# Nanobody substitutions against Saganbacteria thioredoxin

The target was thioredoxin from Saganbacteria, possibly a single domain of the protein.

Target sequence: MHNYQSTKGISDLSVALKSGRPVVVKLGADWCPPCRQMKPILTELKQELDGKAVILDLDIEKNRDLAKQFKVTLIPTTIFYDKSGKVKSVKVGFLSKQQIKRELGL

Starting nanobody, numbered sequentially like the target: QVQLVESGGGLVQAGGSLRLSCAASGYAASNAQMGWFRQAPGKEREGVAAMDPDGTYTLYADSVKGRFTISRDKGKNTVYLQMDSLKPEDTATYYCAALSQPPDDVQRLHWGQGTQVTVSS

A model of the two together, with the target as the first chain:
């Protein structure tokens, strides 16, 4: 059985920030229960918001540069970027689908 | 409602050690992810260390890794920060933080009042 490999977050984020779409980045870890609870929510949002927003579910240990930039230690932490690539907000803790959509203005 | 009380701050010489304590009380405190943040004058508040509710998993800021150790007592209502090999740049107000989840689905971030740590050269 192969271990799945996490996507390198900084390169994915760079592409996402040039998309012209709002971007949602969740930093978490598989050992973190509320982070795991958010996974199906983010999977559904990726499908629902295809073409409208970019959703990245990133492992904090594999994305230490981003965690350092936002000084993240409590997880999950979700960073919202506007469509111009500027940080709109940073939310600490579990977010429901409706909370994420509200933050995106949807 | 979670309430947080920090203790253990003070003045210490560089190379020394301090141990901070944070006592948590109130609803759902034992189910909270807890951690330590710090803020030096003129700087933004930054994360230092955090621990999951069960005390199994930890996260550290790179600047303190290997020098600071977060731990949690039996019962999980008190979290500690052991600070070894202290440097003047560790001087800051240290805040305990807790993420609780009330029954109505909104996680709440709670802060203590802070305890001062001053490291002299």
């Amino acid at each position: 059985m192969h271990n799945y490999q996490s996507t390198k977050g900084i390169s994915d984020l760079s592409v996402a920030l040039k998309s012209g779409r709002p971007v949602v980045v969740k930093l978490g870890a598989d050992w973190c229960p509320p982070c795991r609870q958010m996974k199906p929510i983010l999977t559904e949002l990726k499908q629902e918001l295809d073409g409208k927003a970019v959703i990245l579910d990133l492992d904090i240990e594999k994305n230490r540069d981003l965690a350092k930039q936002f000084k993240v230690t409590l997880i999950p932490t979700t960073i919202f970027y506007d469509k111009s690539g500027k940080v709109k907000s940073v939310k600490v803790g579990f977010l429901s689908k409706q909370q994420i959509k509200r933050e995106l203005g949807l | 409602q979670v309430q947080l009380v920090e203790s253990g701050g003070g003045l210490v010489q560089a190379g020394g050690s301090l141990r901070l304590s944070c006592a948590a009380s109130g609803y759902a405190a034992s189910n909270a992810q807890m951690g330590w943040f710090r803020q030096a004058p003129g700087k933004e508040r930054e994360g230092v260390a955090a621990m999951d509710p069960d005390g199994t998993y930890t996260l550290y800021a790179d600047s303190v890794k290997g020098r600071f150790t977060i731990s949690r007592d039996k019962g999980k209502n008190t979290v500690y920060l052991q600070m070894d090999s202290l440097k003047p740049e560790d001087t800051a107000t240290y805040y305990c933080a807790a993420l609780s989840q009330p029954p109505d689905d909104v996680q709440r971030l709670h802060w203590g009042q802070g305890t001062q740590v001053t490291v002299s050269s």

All structures, and all gains or losses in binding, were computed rather than measured.

## Leucine 99 to valine

Changing leucine 99 to valine loosened the binder's predicted hold. In the parent, this CDR3 leucine lay against target Leu74, Val92 and Gly93. The mutant could not be placed reliably, but valine was probably too short to reach across that nonpolar patch. Leucine stayed.

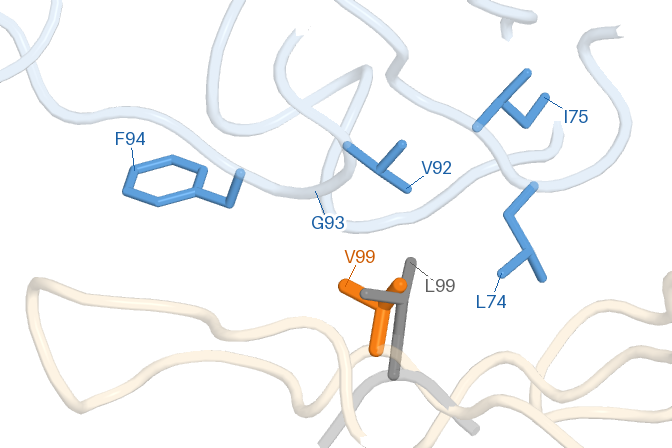
Leucine 99 to valine near target Leu74, Val92, Gly93 and Phe94, with the old side chain gray, the new one orange and target residues blue. In every panel, a dashed line is a polar contact in that particular model; the discussion ignores those that don't recur across predictions.

## Aspartate 52 to glycine

With the parent as baseline, aspartate 52 to glycine left predicted affinity about level. This CDR2 aspartate only grazed target Trp31, so there may have been little to lose, although the mutant's pose was uncertain. The parent was kept.

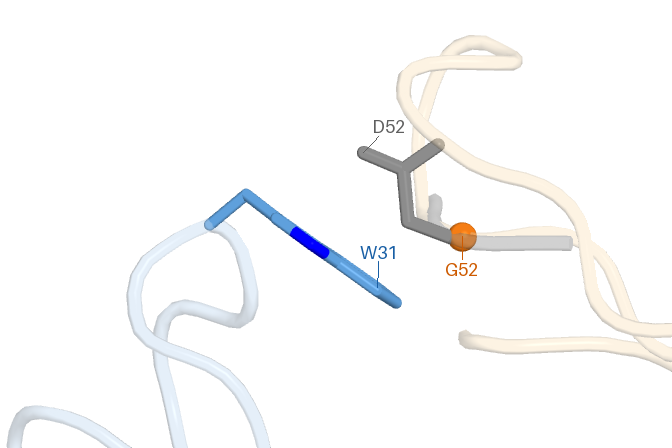
Aspartate 52 to glycine beside target Trp31.

## Valine 106 to serine

Valine 106 to serine was modelled as affinity-enhancing. Both side chains at this CDR3 position merely brushed target Gln99, while elsewhere framework Glu44 gained a salt bridge with target Lys71. A small polar residue may have suited this lightly contacted spot or let the loop settle differently. This mutant became the parent.

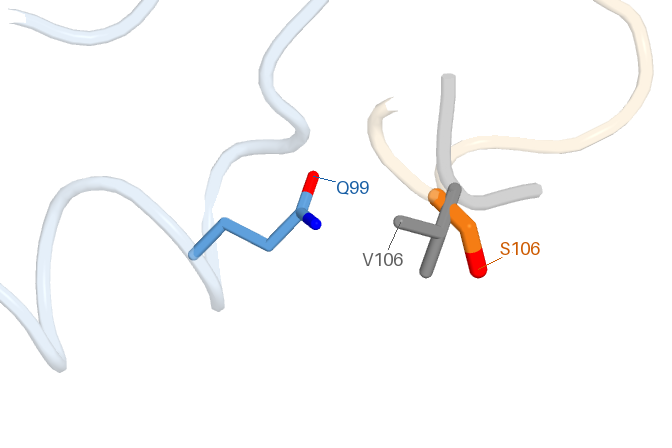
Valine 106 to serine beside target Gln99.

## Aspartate 105 to threonine

Versus the parent, the aspartate 105 to threonine mutant was predicted to be the weaker binder. The CDR3 aspartate had no lasting contact, whereas threonine reached target Phe94. However, binder Glu44 lost its salt bridge to target Lys71, which may have offset the gain. The substitution was dropped.

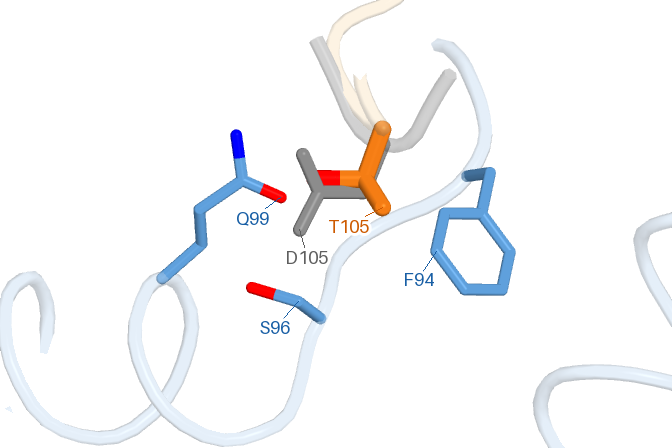
Aspartate 105 to threonine near target Phe94, Ser96 and Gln99.

## Threonine 58 to arginine

With threonine 58 changed to arginine, the modelled binder engaged the target less well than the parent did. The CDR2 threonine had only skimmed target Glu61. Arginine might seem a natural partner for that acid, but no dependable pose emerged to show a pairing or explain the loss. Threonine remained.

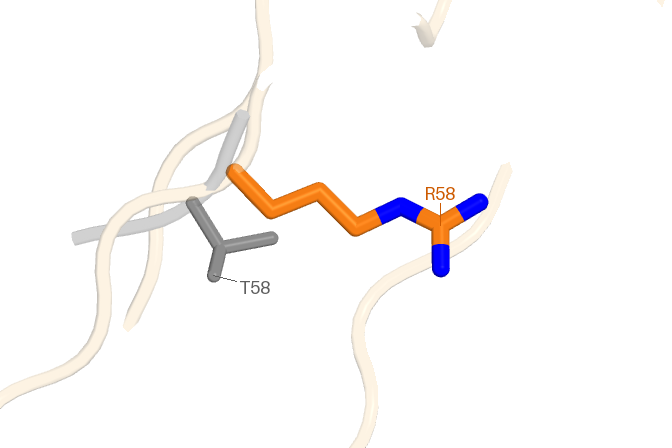
Threonine 58 to arginine, with no target residue close enough to draw.

## Glycine 35 to lysine, tyrosine 57 to phenylalanine, aspartate 105 to glutamate, serine 106 to leucine

Together, glycine 35 to lysine, tyrosine 57 to phenylalanine, aspartate 105 to glutamate and serine 106 to leucine made the predicted hold far looser. In the parent, Gly35 in CDR1 just met target Leu74, Tyr57 in CDR2 rested on target Trp31, and the CDR3 pair contributed little contact. A long, charged lysine beside Leu74 was a plausible problem, but the pose was unresolved and no substitution could be singled out. None was kept.

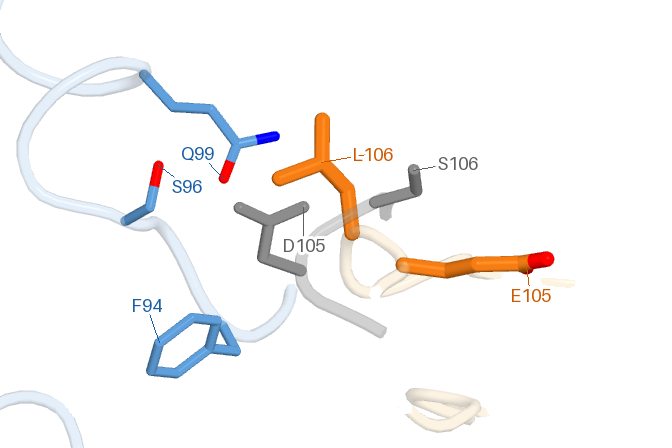
Serine 106 to leucine and aspartate 105 to glutamate, laid onto the parent's pose near target Phe94, Ser96 and Gln99.

## Glycine 35 to leucine, tyrosine 57 to glutamine, leucine 59 to glutamine, aspartate 105 to glycine

Combining glycine 35 to leucine, tyrosine 57 to glutamine, leucine 59 to glutamine and aspartate 105 to glycine sharply lowered predicted affinity. The parent's Leu59, in CDR2, touched target Trp31, Ile60 and Ile75, with binder Tyr57 also against Trp31. Polar amides could have weakened this hydrophobic cluster, and leucine at 35 could have caused crowding. Without a trustworthy pose these remained guesses, and the parent stood.

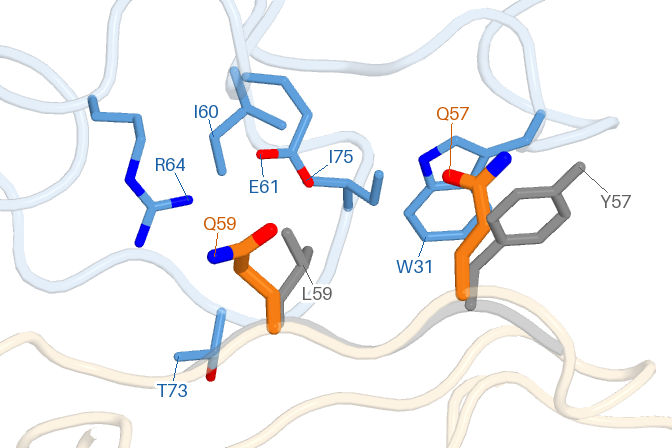
Leucine 59 and tyrosine 57, each changed to glutamine, laid onto the parent's pose near target Trp31, Ile60 and Ile75.

## Asparagine 31 to isoleucine, proline 102 to isoleucine, aspartate 105 to threonine, glutamine 107 to threonine

The combination of asparagine 31 to isoleucine, proline 102 to isoleucine, aspartate 105 to threonine and glutamine 107 to threonine was computed to be affinity-reducing. Binder positions 31 and 105 had no steady contact before or after. In CDR3, Gln107 had only grazed target Phe94, whereas Thr107 lay against it and hydrogen-bonded to its backbone. Binder Leu59 also picked up target Thr73.

Against those gains, Ile102 lost the proline's contact with Phe94, and the salt bridge from binder Glu44 to target Lys71 disappeared. Removing proline may also have made the loop floppier. The set was discarded.

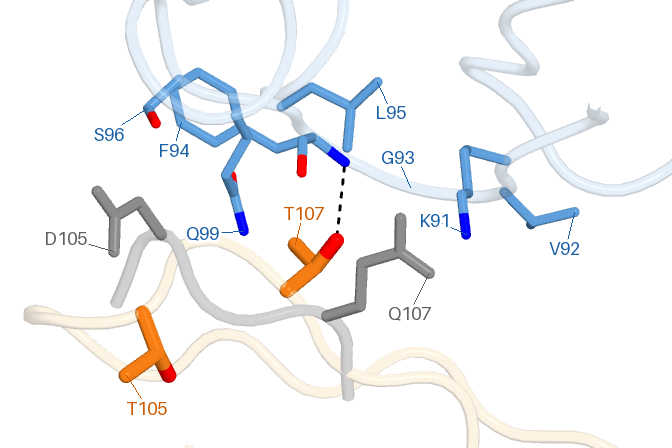
Glutamine 107 and aspartate 105, each changed to threonine, near target Gly93, Phe94 and Gln99.

## Glutamine 107 to threonine

On its own, glutamine 107 to threonine gave a far weaker predicted binder than the parent. Glutamine's touch on target Phe94 had been light, and this mutant had no reliable pose, so contacts did not explain the size of the drop. Threonine's earlier hydrogen bond may have depended on the accompanying substitutions. Glutamine stayed.

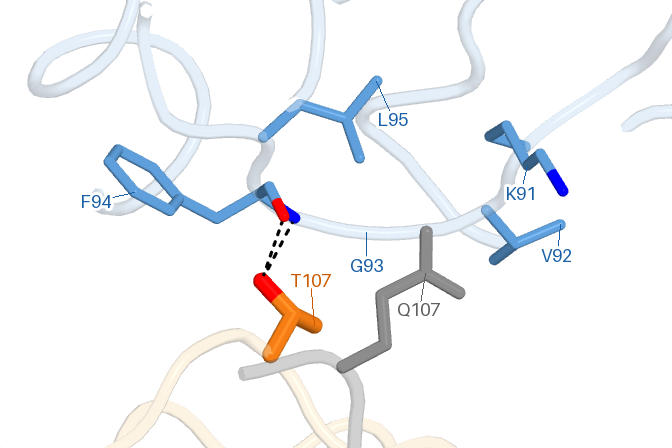
Glutamine 107 to threonine near target Val92, Gly93 and Phe94.

## Alanine 50 to methionine, threonine 58 to proline, leucine 59 to valine, proline 102 to serine

With alanine 50 to methionine, threonine 58 to proline, leucine 59 to valine and proline 102 to serine in place, predicted engagement was much worse. The parent's Ala50, in CDR2, sat against target Thr73, where methionine may not have fitted. Proline could have distorted CDR2, valine shortened the reach toward target Trp31, Ile60 and Ile75, and serine replaced a ring that had met target Phe94. The mutant could not be positioned with confidence, leaving the cause open, and it was set aside.

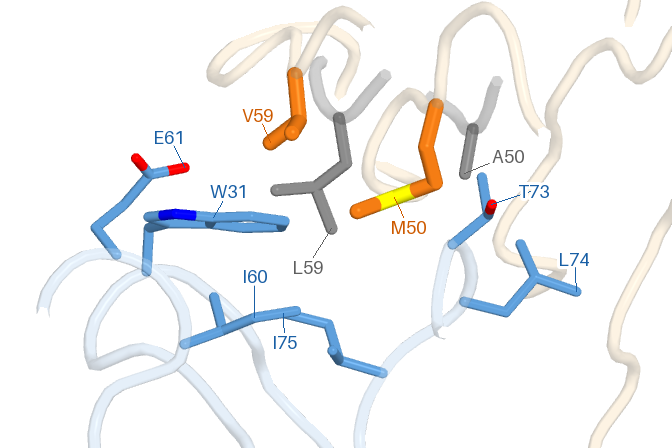
Leucine 59 to valine and alanine 50 to methionine near target Trp31, Ile60, Thr73, Leu74 and Ile75.

## Glutamine 107 to glutamate

Changing glutamine 107 to glutamate loosened the computed hold. Yet where glutamine had just brushed target Phe94, glutamate contacted Gly93 and Phe94 and hydrogen-bonded to the Phe94 backbone. Putting a charge against a nonpolar surface may have cost more in lost hydration than those contacts returned. The parent was retained.

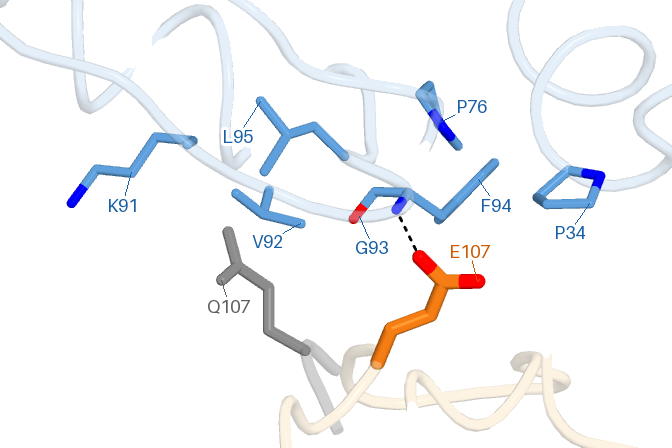
Glutamine 107 to glutamate near target Pro34, Gly93 and Phe94.

## Glutamine 33 to phenylalanine

Relative to the parent, glutamine 33 to phenylalanine greatly lowered predicted affinity. This CDR1 glutamine lay against target Leu74 and hydrogen-bonded to the backbone of target Ile75. The mutant's placement was uncertain, but a phenyl ring cannot make that bond and may have been too bulky as well. Glutamine was kept.

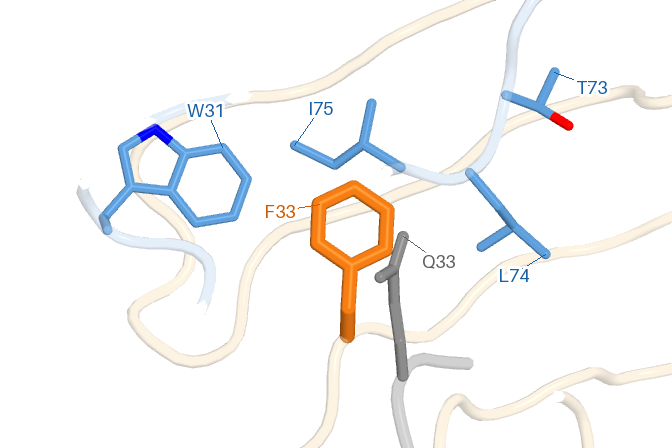
Glutamine 33 to phenylalanine near target Trp31, Leu74 and Ile75.

## Methionine 34 to tryptophan

Methionine 34 to tryptophan was predicted to be affinity-reducing. The CDR1 methionine scarcely touched target Leu74, and the mutant gave no clear pose. This position usually points into a nanobody's core, so tryptophan may have displaced neighbors such as binder Gln33. It was not carried forward.

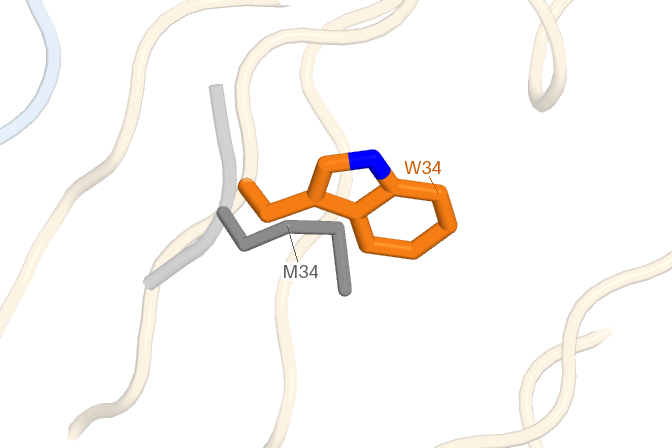
Methionine 34 to tryptophan, with no target residue close enough to draw.

## Serine 106 to aspartate

Versus the parent, the serine 106 to aspartate mutant was the weaker binder in the model. Serine's faint contact with target Gln99 vanished, as did the salt bridge between binder Glu44 and target Lys71. Since serine had also outperformed valine, a small, neutral, polar residue seemed to suit this position. Serine stayed.

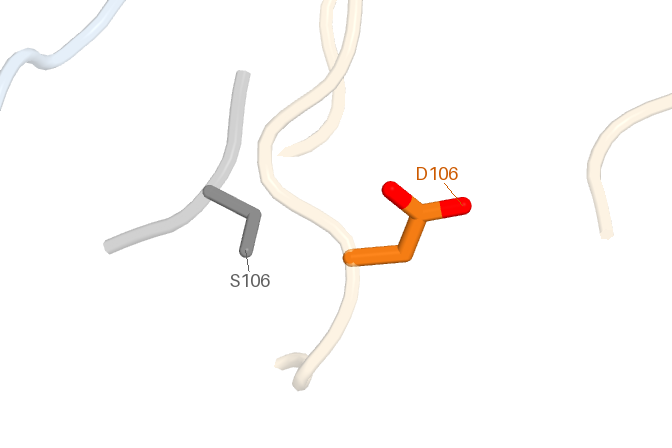
Serine 106 to aspartate, with the old binder laid onto the new pose and no target residue close enough to draw.

## Aspartate 52 to asparagine, tyrosine 57 to lysine, leucine 59 to isoleucine, aspartate 105 to threonine

With aspartate 52 to asparagine, tyrosine 57 to lysine, leucine 59 to isoleucine and aspartate 105 to threonine in place, predicted engagement improved. Positions 52 and 57 rested on target Trp31 both before and after; lysine's long hydrocarbon stem can lie along an aromatic ring. Ile59 kept leucine's contacts with target Trp31, Ile60 and Ile75 and added Thr73, while position 105 still had no steady partner.

The gain came despite losing the salt bridge from binder Glu44 to target Lys71 and the contact from binder Leu99 to target Val92. Threonine 105 alone had been unfavorable, which hinted that the CDR2 substitutions were responsible, though none was isolated. This mutant became the parent.

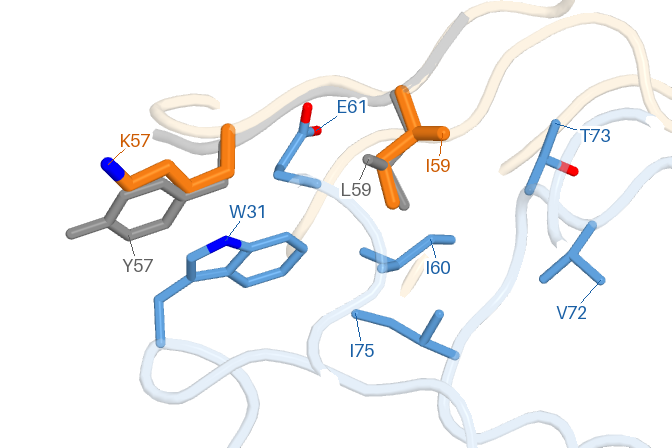
Leucine 59 to isoleucine and tyrosine 57 to lysine near target Trp31, Ile60, Thr73 and Ile75.

## Isoleucine 59 to glutamine

Changing isoleucine 59 to glutamine made the predicted hold far looser. Isoleucine had nestled among target Trp31, Ile60, Thr73 and Ile75, and the mutant had no dependable pose. A polar amide was probably a poor match for that mostly hydrophobic surface, consistent with the earlier combination containing Gln59. Isoleucine remained.

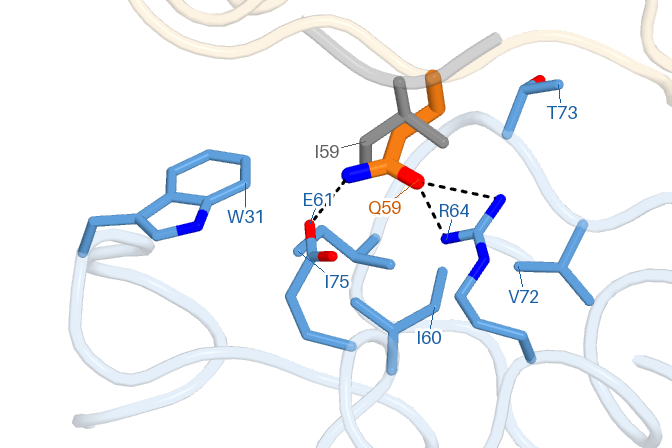
Isoleucine 59 to glutamine near target Trp31, Ile60, Thr73 and Ile75.

## Glutamine 107 to leucine

Against the parent, glutamine 107 to leucine raised predicted affinity. Both residues lay on target Phe94, but leucine offered a wholly nonpolar surface, which probably suited the ring better than glutamine, threonine or glutamate had. The framework contacts shifted too: binder Phe37 reached target Val92, binder Glu46 formed a salt bridge with target Lys71, and binder Asp62 traded its salt bridge with target Arg64 for contact with Lys68. This mutant became the parent.

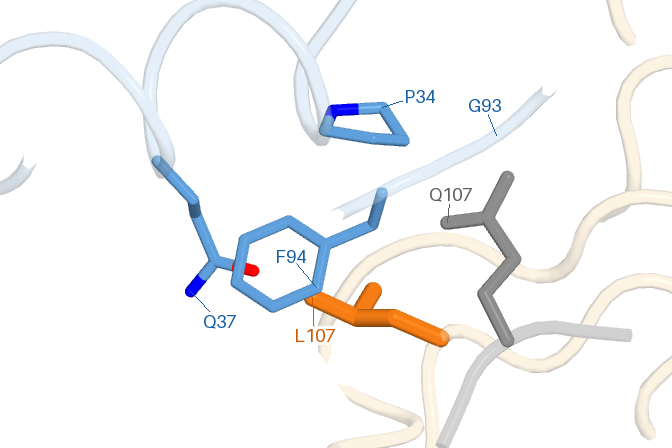
Glutamine 107 to leucine near target Pro34, Gln37, Gly93 and Phe94.

## Alanine 32 to isoleucine

Alanine 32 to isoleucine was computed to be strongly affinity-reducing. Neither residue at this CDR1 position contacted the target steadily, yet binder Leu99 lost target Pro34 and binder Leu109 lost target Leu74. The larger side chain may have nudged CDR3 out of position. Alanine was kept.

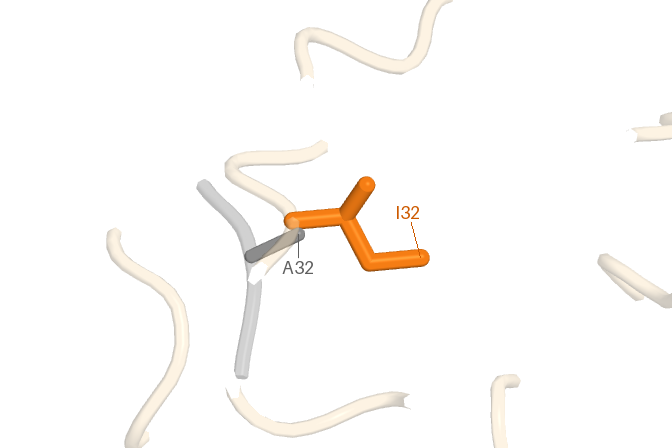
Alanine 32 to isoleucine, with no target residue close enough to draw.

## The final design and what the target favors

The best design was the glutamine 107 to leucine mutant, which also carried Asn52, Lys57, Ile59, Thr105 and Ser106. It was predicted to bind far better than the starting nanobody, with moderate confidence in the modelled interface.

Final sequence: QVQLVESGGGLVQAGGSLRLSCAASGYAASNAQMGWFRQAPGKEREGVAAMNPDGTKTIYADSVKGRFTISRDKGKNTVYLQMDSLKPEDTATYYCAALSQPPDTSLRLHWGQGTQVTVSS

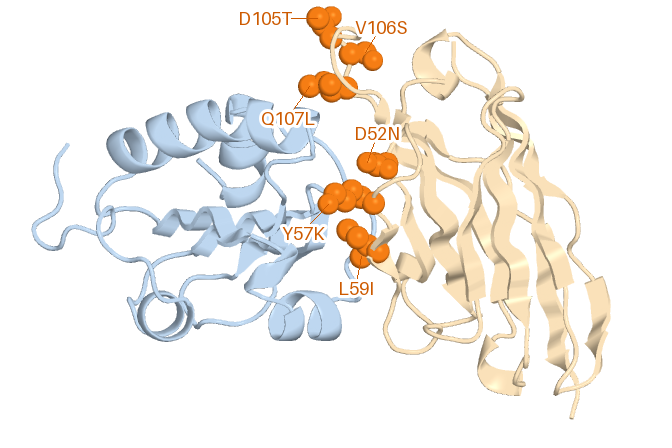
The final complex, with the target pale blue, the binder pale orange and side chains that differ from the start as orange spheres.

The predictions favored hydrophobic coverage of the target's loops. Binder Phe37, Ala50, Leu99 and Leu109 surrounded target Leu74, with Gln33 adding a hydrogen bond to the target's Ile75 backbone. Position 59 did best with isoleucine or leucine against target Trp31 and Ile75, while Asn52 and Lys57 also covered Trp31. In CDR3, leucine was preferred at 107 against target Phe94 and neutral serine at 106, with Gln101 and Pro102 lying against the target helix around Pro33. Framework Glu46 and Asp62 supplied acids for target Lys71 and Lys68.

The predictions argued against shortening binder Leu99, replacing Gln33 with an aromatic ring, putting glutamine at 59 or threonine or glutamate at 107, and adding bulk at 32, 34 or 58, even though those last positions made little or no contact with the target.